Fitting a nanobody to an Enterococcus methyltransferase

How do you cover a greasy patch that has charges mixed into it? That is the problem posed by this site on a SAM-dependent DNA methyltransferase from Enterococcus. Its strands display aromatic rings alongside an arginine, and a neighbouring helix mixes isoleucines with glutamates. Burying nonpolar surface is generally favourable, but burying a charge without a partner is costly.

The target sequence: MLTSKIVNDLLGVDDSYKAPESLLEKMLDNEERIKLFDEFLKIEQELDRDWFVDHFQEEHSERKRFNQDFTPLPMAELLNKLAGNSRTYFESAAGSGGLLISAWDQNRAEACEHKFDSRAYWYQVEELSDRAVPFLIFNMAIRGMNGVILHGDSLERTFKEVYFIRNDSTEFLKYSEVFVMPKTEIIMAEFGIKKFI

The starting binder, a 116-residue nanobody: EVQLVESGGGQVETGGSLRLSCQASGSTSDIVIMAWFRQRPGKEREFVATILVEIGPPTYGSSVKGRFTISRDNAKSTVYLQMNSLKPEDTAVYYCYALMFTGESWGQGTQVTVSS

Here is the predicted structure of the unmutated complex.
């Protein structure tokens, strides 16, 4: 069972507030990312849920009470339905990816696990929180997802980074690669970005 | 390396249609995005349309939205630009573009001329 203490130990930090920065460094390093995934999977093997919900709730309890409502924007769910297929997923306030994981797990269950092909699904999410994005990268990459994370303000369309999560393998249980995309006109056009900050 | 070859340009009357093709060759598995740009006479090169090689809806420049359609055939490593309801101001050299994780590639361009 993953507790905040265990998570902090695996990330090599002595306080939960340091975890997001440490995690981001590891997620952007190929060898460290894979090593970390392997270490987490020795402790927890259930991929159907966000492992960090308890970690975030413990932090919220320590800093704030009664305002920890983590609810994805209903618009993201509506946009997915209006897109007319379950192969693409959009969410503009993904947090650490609780609903994203549920959508991924449902797609996996419907396709039978041995026939599940990560290349058939696209997960495009946006998140403002500097603290949530590293966990969002973790949650997508450990599950072998294909997609992007736009780190920034979904309403103003101003973003700090675009993270590309790529898995072009048909192998069962393959981790995704993580890339920081260049801040170019074409990336802005593709994802509807008005400005990089 | 990726090489891009455009085809399908030519002359057409106002209101007409043309279909451009761009065939990619070389390390095509590295391509993330394919796009079309154009350079109108006396103007800087401008964005026309983009398509993610993965699943996803295409995106268009405002001056062509509703008239142009980008599509792809990944088996042939080819993208297409269907241009409908053409106007004289669409006269330009049209360039194919590919973005990879490690770089970019441009085609040599194909001329489109829309006569009144």
């Amino acid at each position: 069972m993953l507790t905040s203490k265990i998570v902090n130990d695996l990330l090599g930090v002595d306080d939960s507030y340091k975890a997001p920065e440490s995690l981001l460094e590891k997620m952007l390093d190929n060898e460290e990312r894979i090593k970390l995934f392997d270490e987490f999977l020795k402790i927890e093997q259930e991929l159907d849920r966000d492992w960090f919900v308890d970690h975030f709730q413990e932090e919220h309890s320590e800093r704030k009470r009664f305002n920890q409502d983590f609810t994805p924007l209903p618009m993201a769910e509506l946009l997915n339905k209006l897109a007319g297929n379950s192969r693409t997923y959009f969410e503009s306030a993904a947090g650490s990816g609780g609903l994203l994981i549920s959508a991924w797990d449902q797609n996996r269950a419907e396709a039978c696990e041995h026939k599940f092909d990560s290349r058939a699904y696209w997960y495009q999410v946006e998140e403002l929180s500097d603290r949530a994005v590293p966990f969002l990268i973790f949650n997508m990459a450990i599950r072998g997802m294909n997609g992007v994370i736009l780190h920034g303000d979904s309403l103003e369309r101003t973003f700090k980074e675009v993270y590309f999560i790529r898995n072009d393998s048909t192998e069962f249980l393959k981790y995704s690669e993580v890339f920081v995309m260049p801040k170019t006109e074409i990336i802005m056009a593709e994802f509807g970005i008005k400005k990089f900050i | 390396e990726v090489q891009l070859v455009e085809s399908g340009g030519g002359q057409v009357e106002t209101g007409g249609s043309l279909r451009l093709s761009c065939q990619a060759s070389g390390s095509t598995s590295d391509i993330v995005i394919m796009a079309w740009f154009r350079q109108r006479p006396g103007k800087e090169r401008e964005f026309v349309a983009t398509i993610l090689v993965e699943i996803g809806p295409p995106t268009y420049g405002s001056s062509v939205k509703g008239r142009f359609t980008i599509s792809r055939d990944n088996a042939k490593s080819t993208v297409y630009l269907q241009m409908n309801s053409l106007k004289p101001e669409d006269t330009a050299v049209y360039y194919c573009y590919a973005l990879m994780f490690t770089g970019e590639s441009w085609g040599q361009g194909t001329q489109v001329t829309v006569s009144s």

Numbering is sequential along each chain and follows no antibody scheme. All structures and binding outcomes here are computed, not measured.

In the starting model, the binder's CDR1 and CDR3 loops meet the strand residues around the target's F164 and R166. CDR2 spans the target's W122 and the helix residue E190, while several framework side chains lean on I186 in that same helix. A script chooses the edits, and each step is compared with the baseline, the best design up to that point.

Step 1. There is reason to expect that T50→I + L99→M makes binding much weaker. In CDR2, T50 touches the target's I186 and hydrogen-bonds to E190; isoleucine has no hydroxyl and keeps only the I186 contact. In CDR3, M99 retains the target's I187 and adds P182. Elsewhere, the binder's I33, A35 and F47 lose contacts with the helix, although its T59 picks up a hydrogen bond to E190. The missing hydroxyl is a plausible cause, but this step cannot separate the edits. Both are dropped.

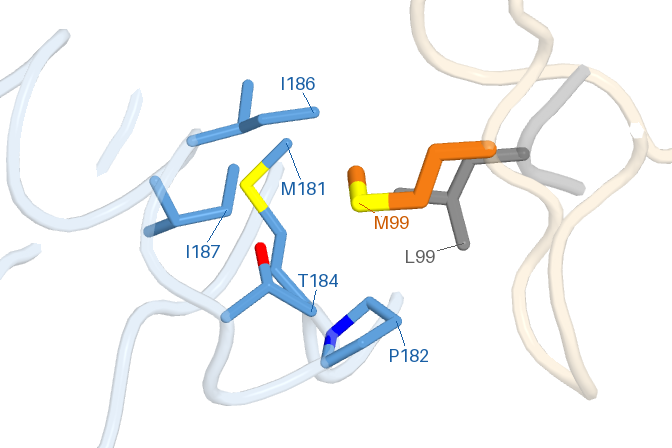
L99→M beside the target's M181, P182, I186 and I187, with the old side chain gray, the new one orange and target residues blue. These views use one predicted model apiece and draw its polar contacts as dashes; a bond that most other predictions lack is treated as absent in the text.

Step 2. F101→Y, and the predicted call: better. This CDR3 ring lies against the target's F164, R166, F179 and M181. Tyrosine keeps the first three, and the binder's L52 now reaches F164 too. A ring with a polar tip may suit a patch that is part aromatic and part charged, though no hydrogen bond from the new hydroxyl appears. Y101 joins the baseline.

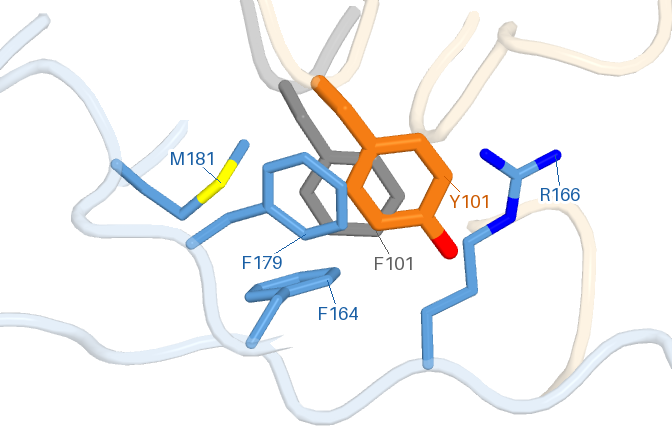
F101→Y with the target's F164, R166, F179 and M181, the old binder overlaid on the new pose.

Step 3. Following Y101→D, the complex shows severely impaired binding in the prediction. The model no longer places the binder reliably, so there are no new contacts to read. Aspartate might seem a natural partner for the target's R166, but it presumably cannot replace a broad ring lying against F164 and F179. Tyrosine stays.

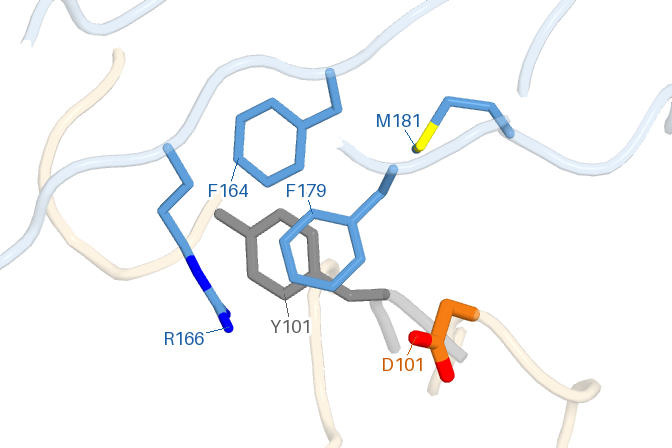
Y101→D with the target's F164, R166, F179 and M181.

Step 4. P58→Q is expected to make the binder neither tighter nor looser than the baseline. Neither residue holds a consistent contact with the target from this CDR2 position, which may be why trading a rigid ring for a flexible amide matters so little. The baseline keeps proline.

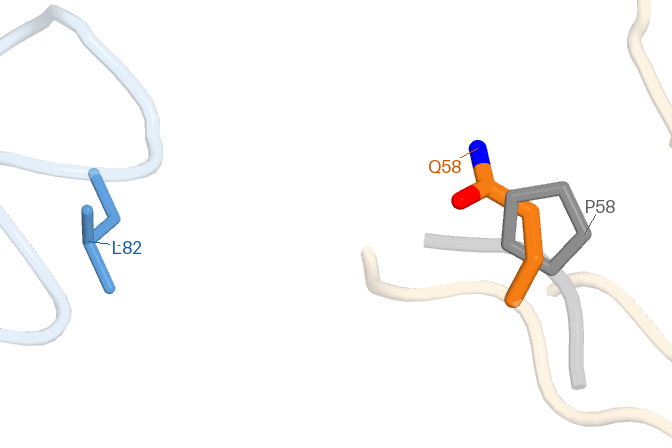
P58→Q with the target's L82.

Step 5. The T59→Y variant is predicted to bind less avidly than the baseline. In CDR2, threonine only grazes the target's A189, whereas tyrosine rests against both A189 and E190. Meanwhile the binder's I55 loses the target's W122. The bulky ring may gain its hold on the helix by nudging the rest of the loop out of place. The edit is dropped.

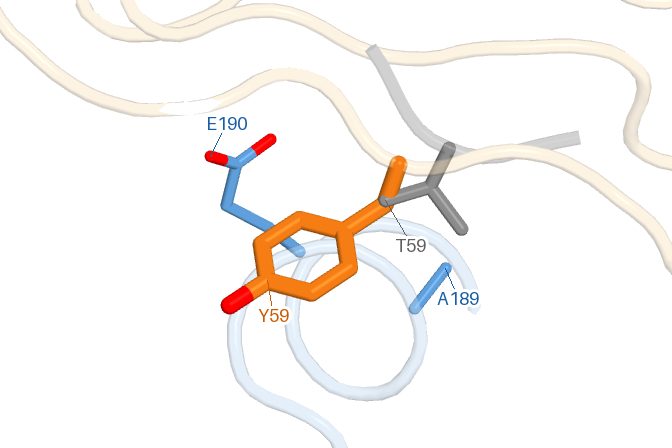
T59→Y with the target's A189 and E190.

Step 6. The short version for S29→N: likely no change. In this comparison the CDR1 serine just brushes the target's R166, and the asparagine variant makes a backbone hydrogen bond to it. The starting model has such a bond with serine, so it seems to owe little to the side chain. S29 remains.

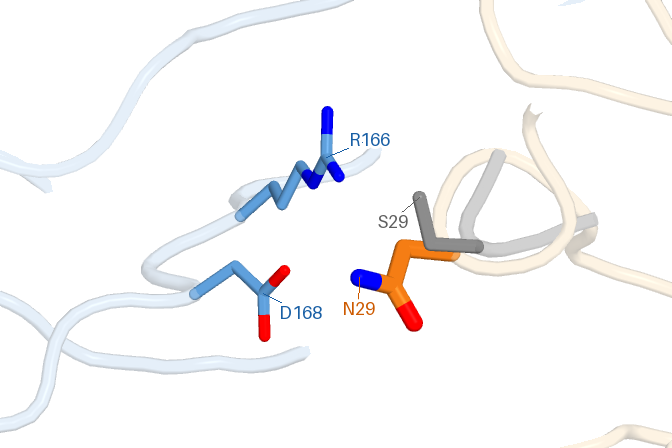
S29→N with the target's R166 and D168.

Step 7. There is reason to expect that L99→M alone makes binding neither stronger nor weaker. Methionine keeps leucine's contacts with the target's P182, I186 and I187 and adds M181. The binder's L52 gains a backbone hydrogen bond to E190, while its A35 loses I186. Either nonpolar side chain seems to serve here, which points to T50→I as the main problem in step 1, although the baseline has since changed at position 101. Leucine stays.

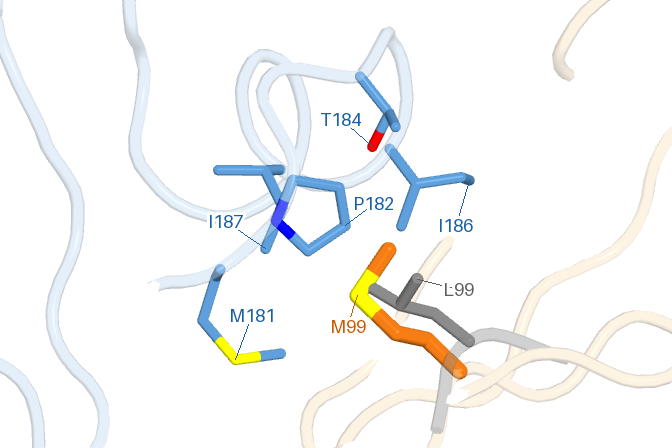
L99→M with the target's M181, P182, T184, I186 and I187.

Step 8. For D30→N, the computed call is no difference. The CDR1 aspartate forms a salt bridge with the target's R166, and asparagine replaces it with a neutral hydrogen bond. A polar partner appears sufficient, perhaps because a charge pair near solvent gains little over the same charges surrounded by water. The baseline retains D30.

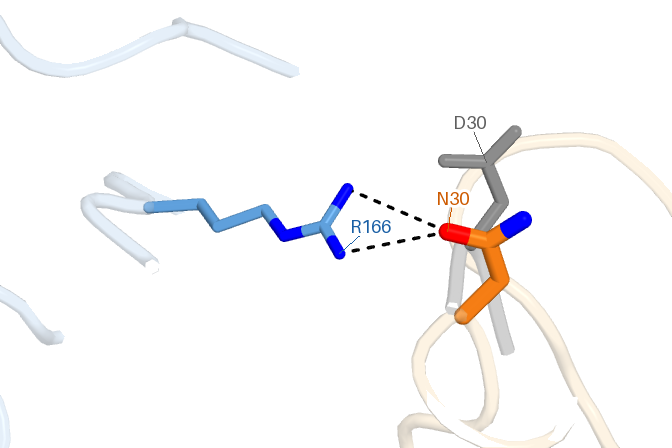
D30→N with the target's R166.

Step 9. Following P58→A + Y101→R, the modelled complex shows greatly impaired binding. Position 58 still has no lasting contact. R101 keeps the target's F179 but loses F164 and brings a positive charge close to R166. The pose shifts: CDR2 finds new contacts, while the binder's I33, A35 and F47 lose some on the helix. Since position 58 tolerates glutamine, charge repulsion and the missing ring are the likelier causes, though neither edit is tested alone. Both are discarded.

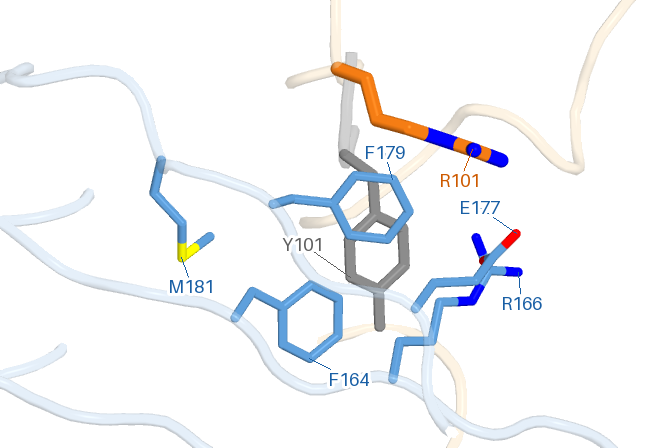
Y101→R with the target's F164, R166, E177, F179 and M181.

Step 10. Y101→I is predicted to make the binder looser than the baseline. Isoleucine still meets the target's R166 and F179, but neither it nor the binder's L52 touches F164. Being hydrophobic is apparently not enough, as a short, branched side chain cannot span what the flat ring does. Y101 is kept.

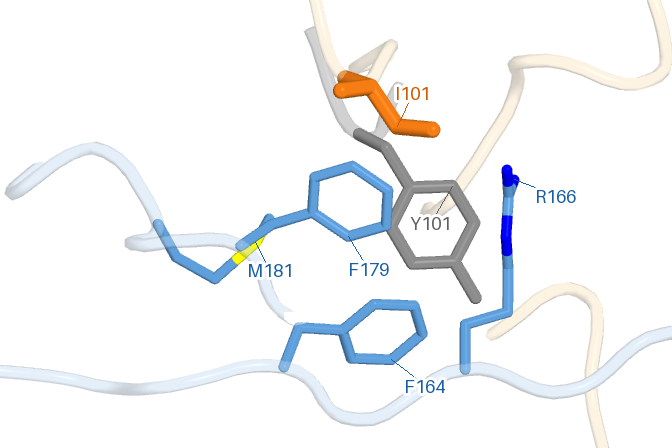
Y101→I with the target's F164, R166, F179 and M181.

Step 11. The I51→W + Y101→L variant is expected to bind far less avidly than the baseline. In CDR2, I51 has a faint contact with the target's E190, and tryptophan has no stable one. L101 holds only F179, giving up F164 and R166. The binder settles differently, with its I33, F47 and L52 each losing a contact and its I55 reaching the target's N146. Losing the ring fits the earlier results, but the bulky tryptophan may contribute too. Neither edit is carried forward.

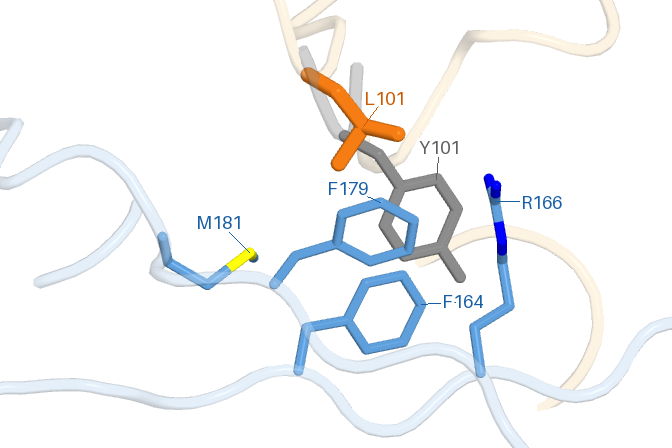
Y101→L with the target's F164, R166, F179 and M181.

Step 12. The short version for P57→S: better predicted binding. The CDR2 proline rests on the target's L79 and L82; serine leaves them and lightly touches E190. In the framework, F47 gains the target's E185 and A35 loses I186. These contacts do not clearly explain the gain, but a more flexible backbone and a small polar side chain may let the loop settle beside the glutamate. S57 enters the baseline.

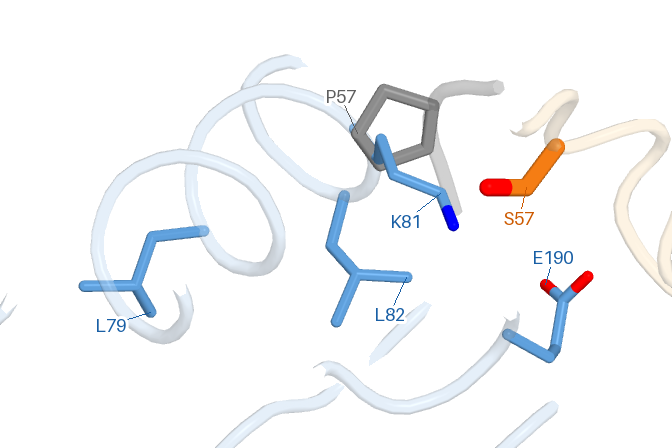
P57→S with the target's L79, K81, L82 and E190.

Step 13. There is reason to expect that L99→G + Y101→P makes binding far weaker. In the baseline, these CDR3 residues together cover the target's M181, I187, F164, R166 and F179. The variant has no dependable docked position. Glycine removes a side chain, and proline removes the aromatic ring while constraining the backbone, so both packing and loop shape could suffer. The blame cannot be divided, and both edits are dropped.

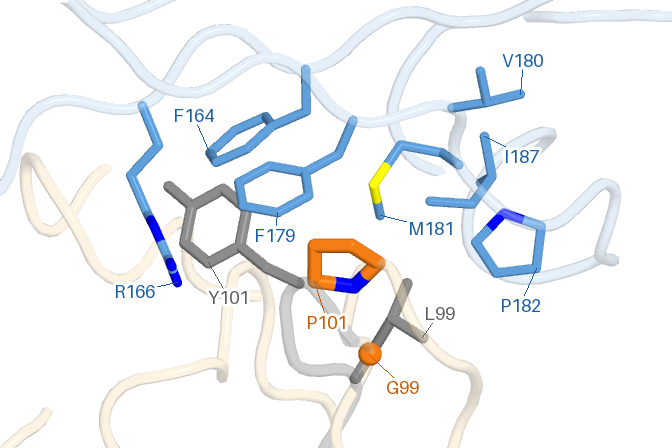
L99→G + Y101→P with the target's F164, R166, F179, M181, P182 and I187.

Step 14. L52→F, and the predicted call: much worse. This CDR2 leucine sits among the target's W122, F164, E190 and F191, where strands and helix meet. Phenylalanine keeps three of them but loses F191. One lost contact hardly accounts for so large a drop; the rigid ring may simply fit badly where a branched side chain nestles. Leucine stays.

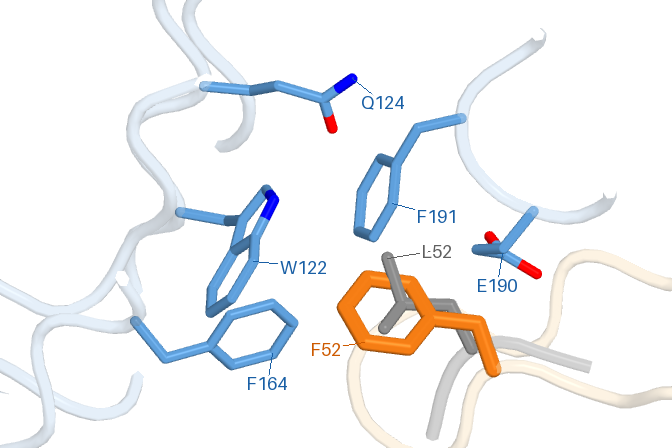
L52→F with the target's W122, Q124, F164, E190 and F191.

Step 15. Following S29→D + Y97→L, the complex shows essentially unchanged predicted binding. S29, here hydrogen-bonded to the target's D168, becomes an aspartate that only skims R166. In CDR3, leucine preserves tyrosine's contact with the target's I186. The binder's V32, I33 and A35 gain contacts while its F47 and L52 lose some. Both positions may be tolerant, or the effects may cancel. The baseline is unchanged.

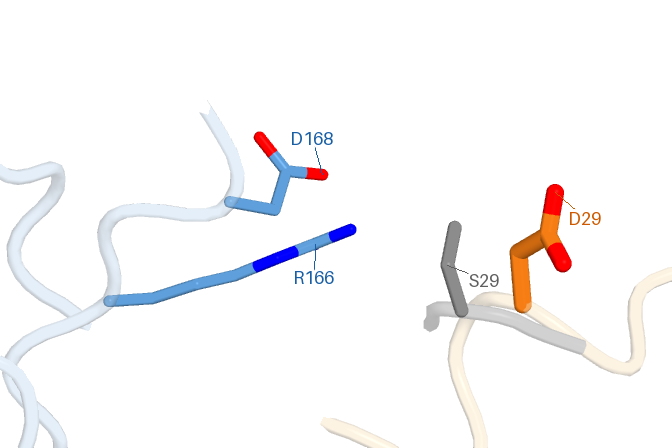
S29→D with the target's R166 and D168.

Step 16. Y101→M is expected to make the binder much looser than the baseline. Like isoleucine, methionine touches the target's R166 and F179 but misses F164. The binder also loses the salt bridge from its D30 to R166 and the contact from its T102 to F179. This suggests that the ring helps organise its neighbours in a way a flexible chain cannot. Tyrosine remains.

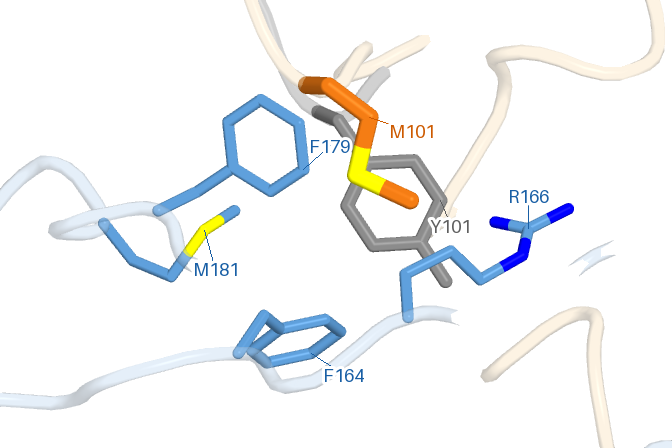
Y101→M with the target's F164, R166, F179 and M181.

Step 17. The E54→A + P58→T variant is predicted to bind more avidly than the baseline. In CDR2, alanine keeps glutamate's contact with the target's W122 without carrying a charge. T58 makes slight contact with E190, where proline had no regular partner, and the binder's T59 gains a hydrogen bond to the backbone of the target's A189. Shedding a charge beside a ring could help, as could a reshaped loop, but neither edit can be credited alone. Both join the baseline.

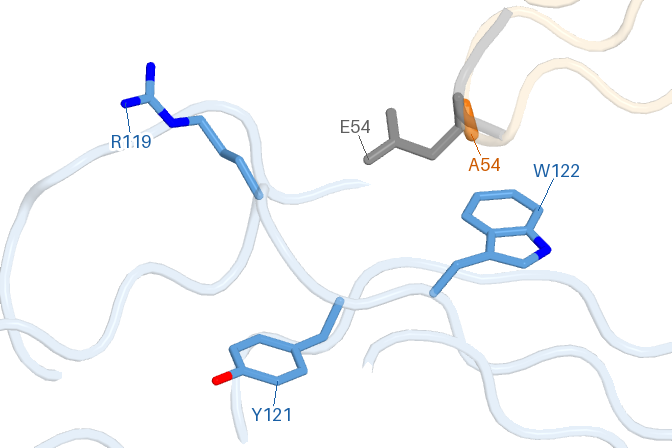
E54→A with the target's R119, Y121 and W122.

Step 18. The short version for I51→M: likely no change. Both side chains make only marginal contact with the target's E190, so this modest nonpolar swap probably alters little at the interface. I51 stays.

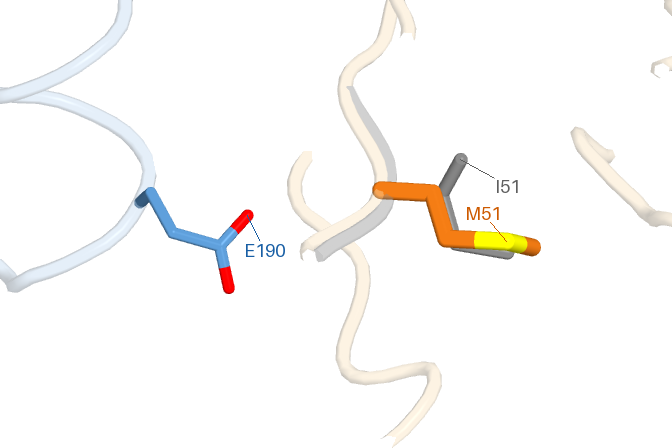
I51→M with the target's E190, the old binder overlaid on the new pose.

The best design overall is the one from step 17, carrying E54→A + P57→S + P58→T + F101→Y. It is predicted to bind far better than the starting nanobody, and its interface is modelled with confidence.

The final sequence: EVQLVESGGGQVETGGSLRLSCQASGSTSDIVIMAWFRQRPGKEREFVATILVAIGSTTYGSSVKGRFTISRDNAKSTVYLQMNSLKPEDTAVYYCYALMYTGESWGQGTQVTVSS

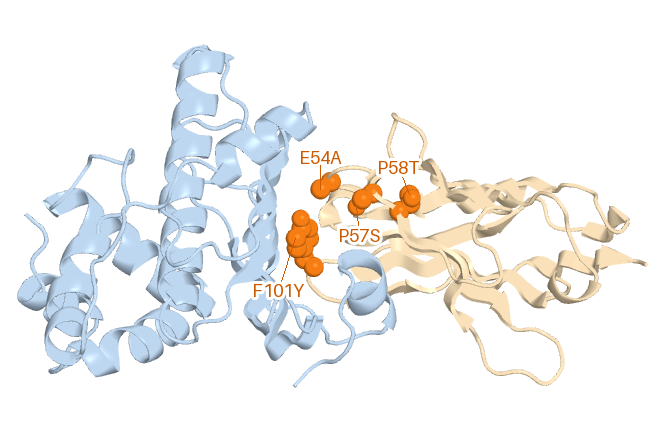
The whole final complex, with the target pale blue, the binder pale orange and the side chains that differ from the start as orange spheres.

So what does this target want? Most clearly, the predictions favor an aromatic ring at binder position 101, tyrosine ahead of phenylalanine, spanning the target's F164, R166 and F179. They also favor leucine at binder position 52, tucked among the target's W122, F164, E190 and F191.

Along the helix, they favor nonpolar cover for the target's I186 and I187. The binder's I33, A35, F37, F47 and Y97 cover the first, and leucine or methionine at 99 covers the second. The target's E190 appears to want small polar partners: in the final model, the binder's T50 and S57 both hydrogen-bond to it, as does the backbone of L52, while T59 bonds to the backbone of the target's A189. Alanine at binder position 54 and threonine at 58 are favored as a pair. Positions 29 and 30 accept the polar alternatives tried, and 51 accepts methionine.

The predictions argue against a non-aromatic side chain at 101, whether charged or greasy, against phenylalanine at 52 or tyrosine at 59, and probably against removing the hydroxyl at 50.